# Fitting a helical minibinder to a Paenibacillus DUF4476 protein

A lone tryptophan sat at one end of a methionine-rich surface on our target, a DUF4476 domain-containing protein from an unclassified Paenibacillus. Every structure and binding outcome here was computed, and none was measured.

Target sequence: MQKSDWEQKMDMALIDVAAINSALESNLKMIQLKAMFKIVQSGLFNDKTIAVLQSMSKRFEKDKDQVMGVYMLGHFSLATLFEICNKKNSDSFKSVFDVLDEDTQRQVNILIKSKSLYQS

Starting 92-residue binder: SDEEERKFIAPIVRYMLNVFDDFDKEAEQVSEKDPEALKKIVEKFFKKFEKREKDFGNEDAKELFQDALENMIEAMEELEKLIRKSNEKEKQ

Here is the predicted structure of the unmutated complex.
Amino acid sequence: MQKSDWEQKMDMALIDVAAINSALESNLKMIQLKAMFKIVQSGLFNDKTIAVLQSMSKRFEKDKDQVMGVYMLGHFSLATLFEICNKKNSDSFKSVFDVLDEDTQRQVNILIKSKSLYQS
Amino acid sequence: SDEEERKFIAPIVRYMLNVFDDFDKEAEQVSEKDPEALKKIVEKFFKKFEKREKDFGNEDAKELFQDALENMIEAMEELEKLIRKSNEKEKQ
């Protein structure tokens, strides 16, 4: 049986970069968040993935972007960028993180310092 | 404090994602011809998540958990809608 459009977007395997990028570009916060965790856990990403994460790192509208409490998709996207950054990619994280207000920077740092966050 | 927030954030997020994974696996096993079975799965995982809320004794952790629960319900309901639309297309 062929997977439908929803099954492709909801595919828990997320076995390649194309599936991961599709999940990040979905309109469902939980699918986007799951994709972010898979990126760190699997190491599967490309330049498009980084660009999408950087775009998502600006999502701090409580009505649209809340995951829980004060933590929004923007926080998790930045934490994900931090985890996958190397010398080539450090600007994608820093260009967004460095211009955030102090409270938002503190919140992102809480996620980054949560050692168990990305464990499965 | 920051240390207290760290104690609750990761466990709640991991639990939320794990419950969503379990929901997705169960939803994949449901007959595509029975959309009411999918609604029952949503209700099952809603009750499972809600029951876990009672295990947190900290009011701040409970509030975070309730926000996560609301996002889980929205995601499950959107999945149900997408599955229903996909099933209608396949019958054409």

The binder lay against this surface with its first and third helices. Each design added mutations to the incumbent, the best binder so far, and was compared with it.

## 1. Position 13

V13A left predicted affinity about the same, and the starting binder stayed. In helix 1, Val13 had nestled against the target's Phe37, Met68, Phe76 and Leu117. Alanine only grazed them, so filling this hydrophobic pocket completely seemed unnecessary here.

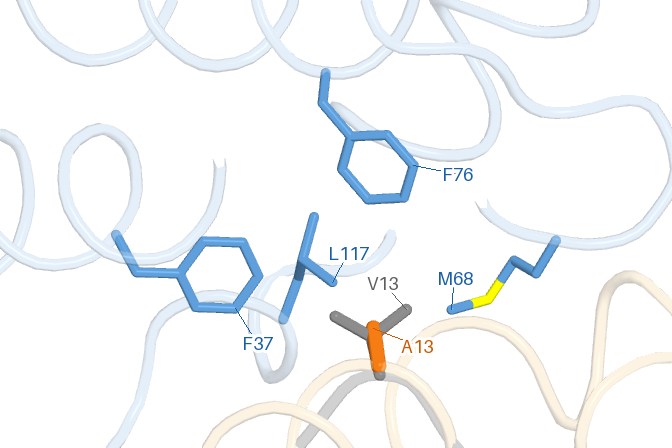
V13A beside target Phe37, Met68, Phe76 and Leu117, with the old side chain gray, the new one orange and target residues blue. In every panel, a dashed line is a polar contact in that particular model; the discussion ignores those that don't recur across predictions.

## 2. Positions 9 and 67

I9E with D67Y was computed to be highly unfavorable, yielding no reliable complex. Ile9 had rested on the target's Met68, Tyr71 and Leu111, while Asp67, in helix 3, hydrogen-bonded to the target's Gly69 backbone. Either burying a charge or crowding that loop could have been responsible.

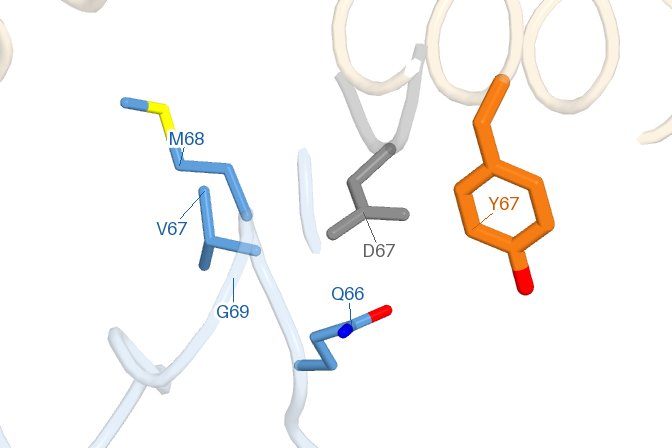
D67Y, laid onto the incumbent's pose, near target Val67, Met68 and Gly69.

## 3. Positions 21, 71 and 86

Together, D21I, N71Q and S86L were predicted to weaken binding greatly, and the binder's placement became uncertain. Asp21 and Ser86 had been peripheral, but Asn71 had hydrogen-bonded to the target's Lys29 and the backbone of Gln66 and Val67. A longer amide might have overshot those partners, though it was not tested alone.

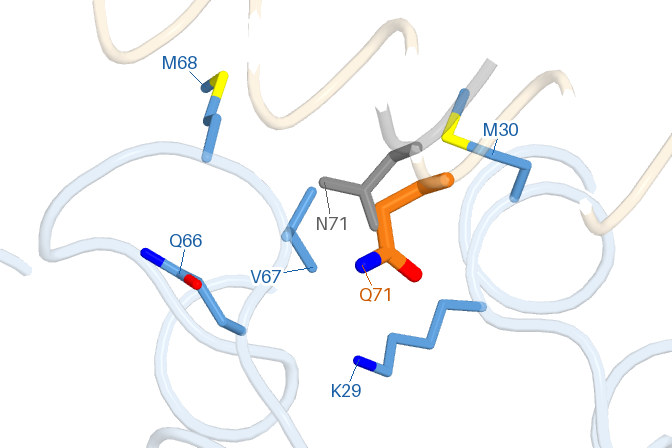
N71Q near target Lys29, Gln66 and Val67.

## 4. Positions 6 and 87

R6Q with N87W was expected to give a stronger binder, which became the incumbent. Like arginine, Gln6 lay against the target's Ile110 and Lys113, and neither residue at binder position 87 made lasting contact. Removing a positive charge beside a lysine may have helped, but the contacts did not explain the gain.

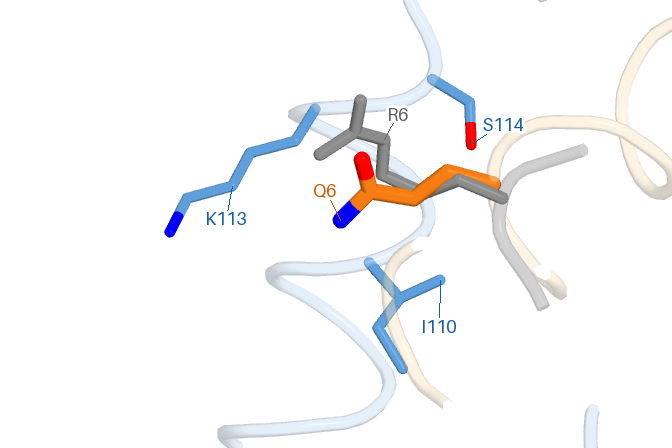
R6Q beside target Ile110, Lys113 and Ser114.

## 5. Positions 5 and 78

The predicted effect of E5R with E78M was negative. Glu5 had hydrogen-bonded to the target's Tyr71, whereas arginine found no steady partner. Met78 simply inherited glutamate's contact with the target's Leu28, making the missing hydrogen bond the likelier cause.

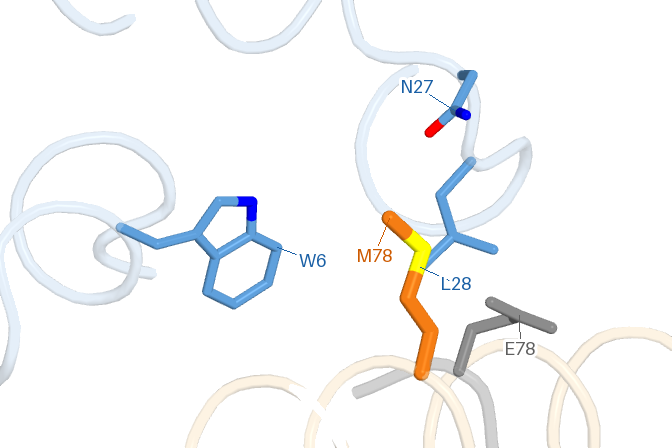
E78M near target Trp6, Asn27 and Leu28.

## 6. Positions 10, 20 and 64

Predicted affinity was lower with A10L, F20V and L64F. Leu10 traded the target's Leu117 for Ser114, and Val20 kept the target's Met30 but lost Ile31. Phe64 gained packing against the target's Met68, Gly69 and Tyr71, apparently too little to compensate.

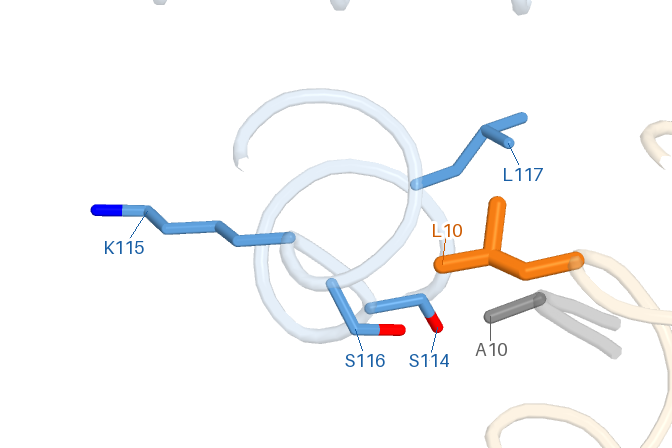
A10L beside target Ser114, Ser116 and Leu117.

## 7. Positions 9, 67 and 71

I9L, D67N and N71Y were expected to make a far weaker binder, with no dependable binding arrangement. Leucine reshaped the side chain facing the target's Met68, Tyr71 and Leu111, and asparagine removed a charge near its Gly69. Tyrosine replaced Asn71's compact hydrogen-bonding amide with a ring. Their effects could not be separated.

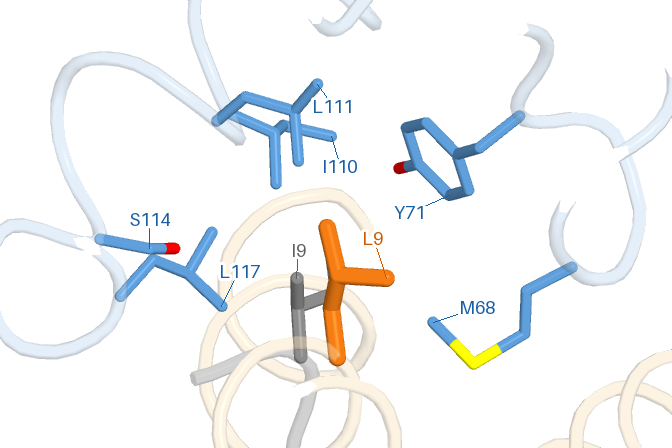
I9L among target Met68, Tyr71 and Leu111.

## 8. Positions 16 and 83

M16N with I83L was computed to be unfavorable. Leu83 still met the target's Trp6, but the shorter, polar Asn16 hardly reached the target's Met30. Losing that methionine-to-methionine packing plausibly accounted for the decline.

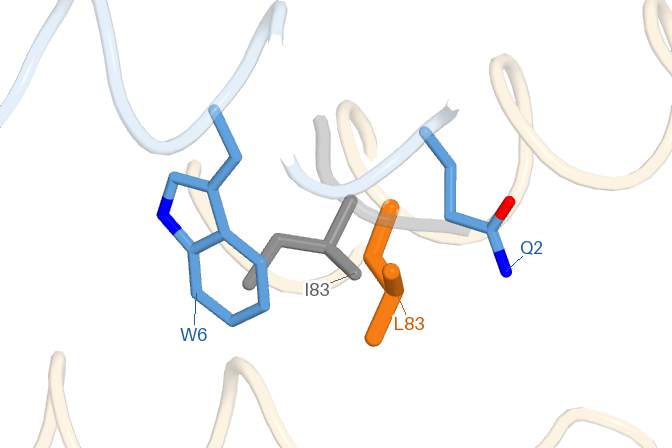
I83L near target Gln2 and Trp6.

## 9. Positions 5, 9 and 83

Predicted affinity fell sharply with E5A, I9N and I83E, and no convincing complex emerged. Alanine could not reproduce Glu5's hydrogen bond to the target's Tyr71. The other mutations put polar groups where isoleucines had covered the target's Met68, Leu111 and Trp6, probably a poor match for such greasy surfaces.

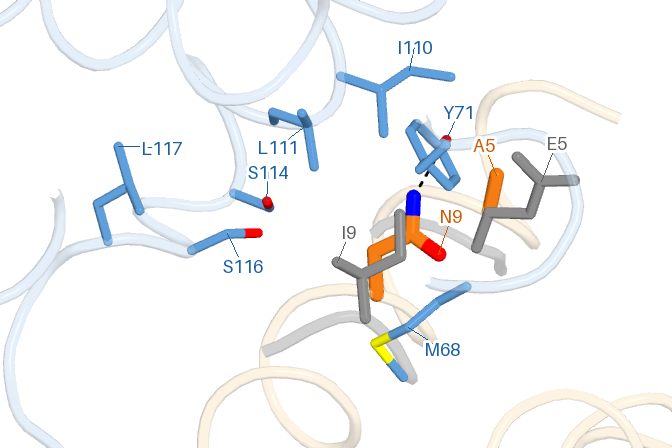
I9N and E5A near target Met68, Tyr71 and Leu111.

## 10. Positions 9, 20 and 86

I9Y, F20I and S86L had a strongly negative predicted effect, leaving the binder's position unresolved. Tyrosine may have been too large for Ile9's seat by the target's Met68 and Leu111. However, the design also removed Phe20's ring from the target's Met30 and Ile31, and replaced Ser86 beside the target's Trp6.

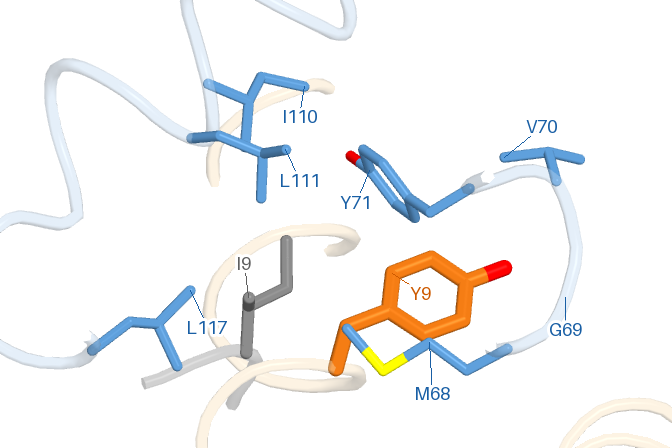
I9Y among target Met68, Tyr71 and Leu111.

## 11. Position 86

S86K made no appreciable difference to predicted binding, so the incumbent stood. Lysine leaned on the target's Trp6 as serine had, suggesting room for a long, flexible side chain at this edge.

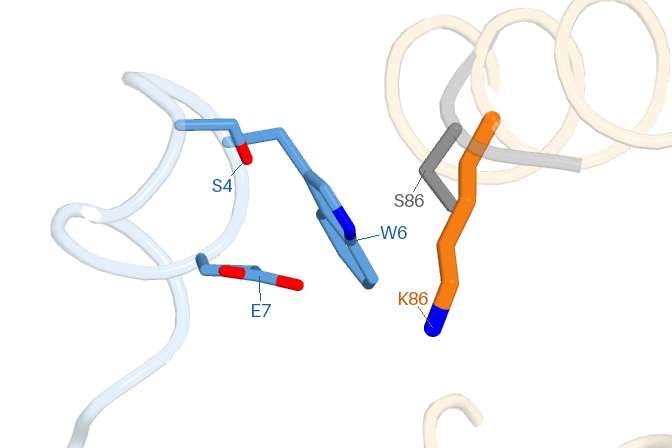
S86K near target Ser4, Trp6 and Glu7.

## 12. Positions 28, 75 and 86

E28L, A75E and S86K were predicted to strengthen binding, and all were carried forward. The binder's Glu28 had sat near the like-charged target Asp11; leucine removed that pairing and covered the target's Trp6 and Met10. Ala75 had only touched the target's Met30, whereas glutamate hydrogen-bonded to the backbone of Lys29 and Met30, where exposed amides can welcome a carboxylate. Since S86K alone had been neutral, one or both of the other mutations probably supplied the gain.

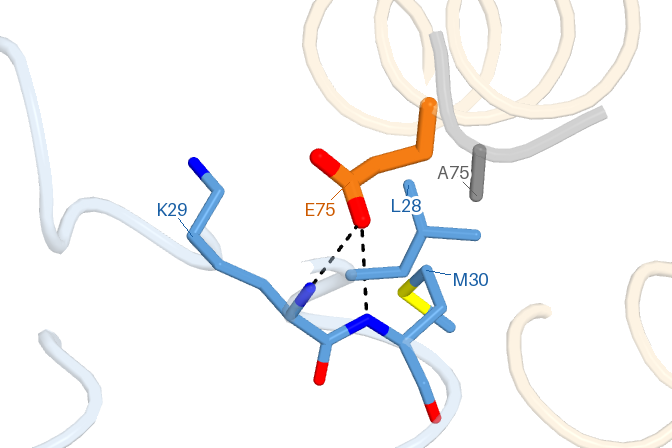
A75E beside target Leu28, Lys29 and Met30.

## 13. Positions 10 and 13

A10P with V13L was computed to be very unfavorable. Pro10 kept the target's Leu117 but lost Ser116, and Leu13 stayed in the pocket but lost Leu117. The binder's Glu5 also lost its hydrogen bond to the target's Tyr71, hinting that one of the substitutions had displaced helix 1.

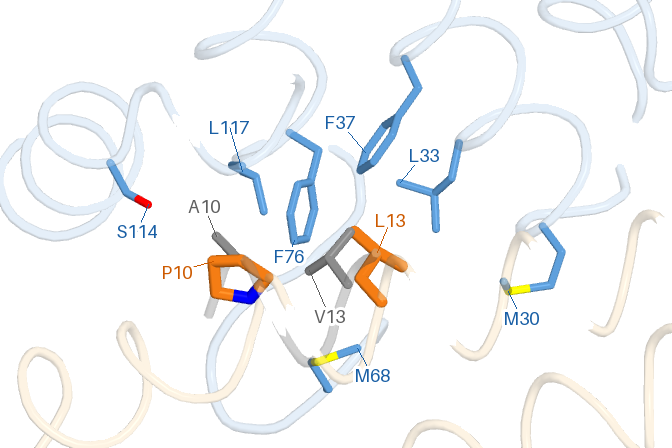
V13L and A10P near target Phe37, Met68, Phe76 and Leu117.

## 14. Position 20

F20I alone was expected to produce a much weaker binder. In the incumbent, Phe20 spanned the target's Met12 and Met30, but isoleucine reached only Met30, and the binder's Leu28 slipped off the target's Met10. Aromatic rings pair well with methionine, and the smaller, branched replacement apparently could not bridge this patch.

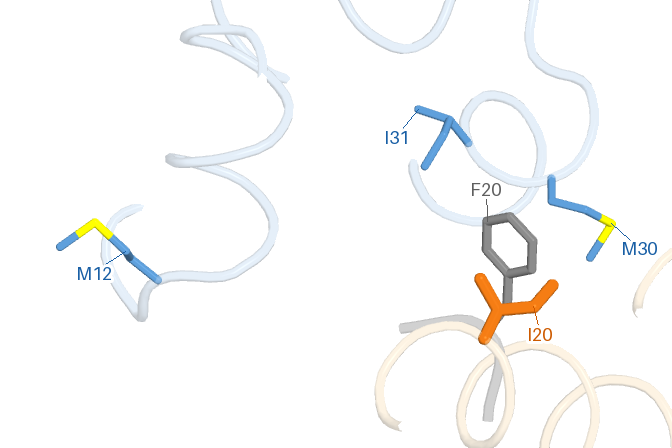
F20I near target Met12, Met30 and Ile31.

## 15. Position 75

With E75D, predicted affinity was essentially unchanged, and glutamate was retained. Aspartate preserved the hydrogen bonds to the target's Lys29 and Met30 backbone, suggesting that the carboxylate mattered more than its reach.

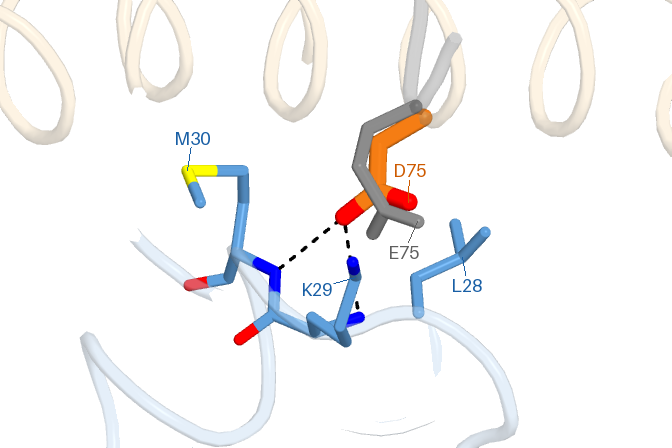
E75D beside target Leu28, Lys29 and Met30.

## 16. Position 14

R14W was predicted to weaken binding severely. Arg14 had hydrogen-bonded to the target's Ser116 backbone; tryptophan instead bonded to the Leu117 backbone and met Phe37. Farther along, the binder's Phe20 and Asp21 lost the target's Met12, and its Leu28 lost the target's Met10. Accommodating the bulky ring may have disturbed packing along the helix.

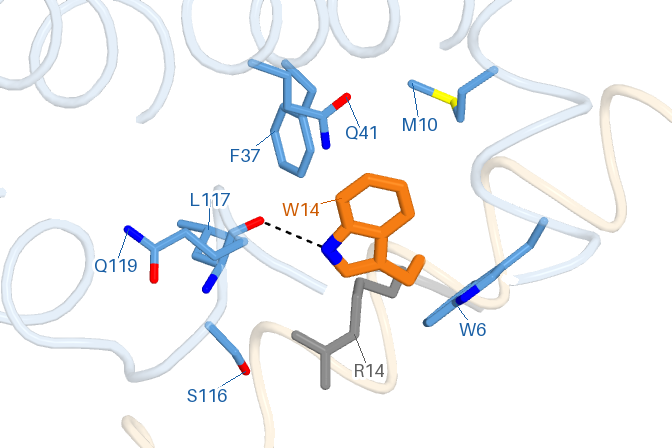
R14W near target Phe37, Ser116 and Leu117.

## 17. Position 10

On its own, A10P had a positive predicted effect and gave a new incumbent. Proline kept alanine's contacts with the target's Ser116 and Leu117, while the binder's Met16 gained the target's Val67. Proline often disrupts helices, but here it may have set a useful local shape; the contacts offered little explanation. The result implicated V13L, alone or paired with proline, in design 13's decline.

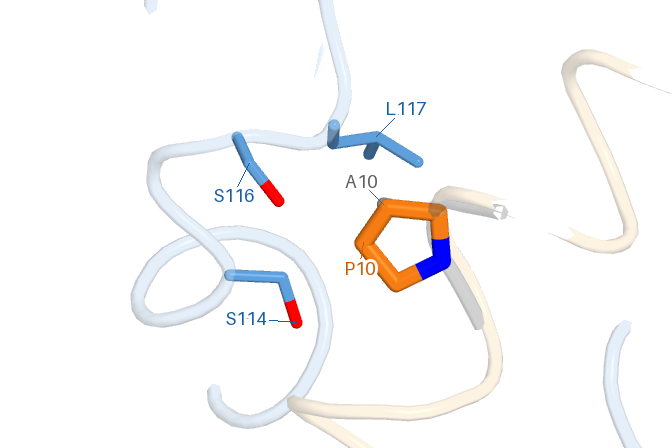
A10P beside target Ser114, Ser116 and Leu117.

## 18. Positions 13, 32 and 67

Predicted affinity was far lower with V13A, E32L and D67S. Ala13 lost the target's Phe37, and Ser67 kept the hydrogen bond to the target's Gly69 backbone but packed less closely. Binder loop position 32 made no lasting contact either way. V13A had been harmless earlier, so the cost may have come from the other mutations or the changed background.

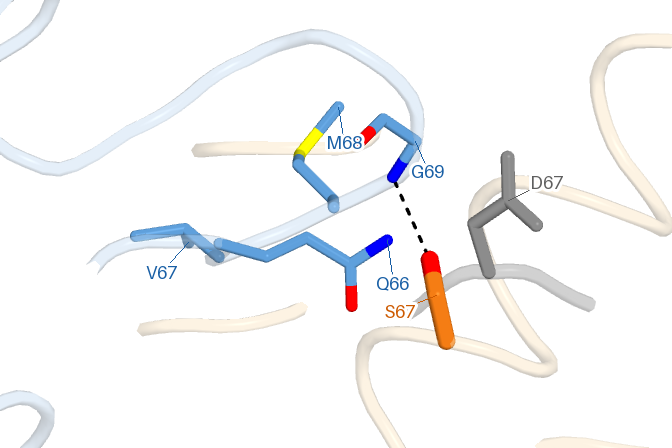
D67S near target Val67, Met68 and Gly69.

## What this target wants from a binder

Design 17 was the best overall, carrying R6Q, A10P, E28L, A75E, S86K and N87W. It had a confidently modelled interface and was expected to be a far stronger binder than the start.

Final sequence: SDEEEQKFIPPIVRYMLNVFDDFDKEALQVSEKDPEALKKIVEKFFKKFEKREKDFGNEDAKELFQDALENMIEEMEELEKLIRKKWEKEKQ

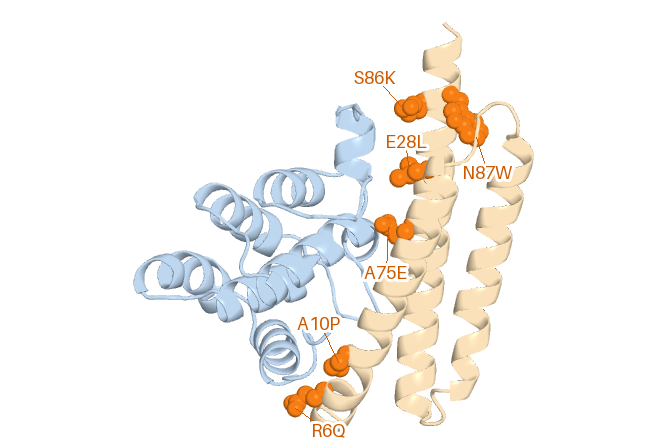
The final complex, with the target pale blue, the binder pale orange and side chains that differ from the start as orange spheres.

The predictions favored a hydrophobic face on helix 1. The clearest case was the binder's aromatic Phe20, across the target's Met12 and Met30. They also supported Ile9 against the target's Met68 and Leu111, Met16 against its Met30, and Leu28 over its Trp6 and Met10, although these were only changed in combinations. Binder position 13 suited a small side chain such as valine, and position 10 favored proline.

Around that face, the favored designs used polar groups to reach the target's backbone: Arg14 to Ser116, Asp67 to Gly69, and either glutamate or aspartate at position 75 to Lys29 and Met30. They also kept the binder's Glu5 bonded to the target's Tyr71, and its Asn71 to the target's Lys29.

The predictions argued most directly against isoleucine at binder position 20 and tryptophan at 14. Less directly, they discouraged enlarging Val13, replacing Ile9, Asp67 or Asn71, and placing an acid beside the target's Asp11.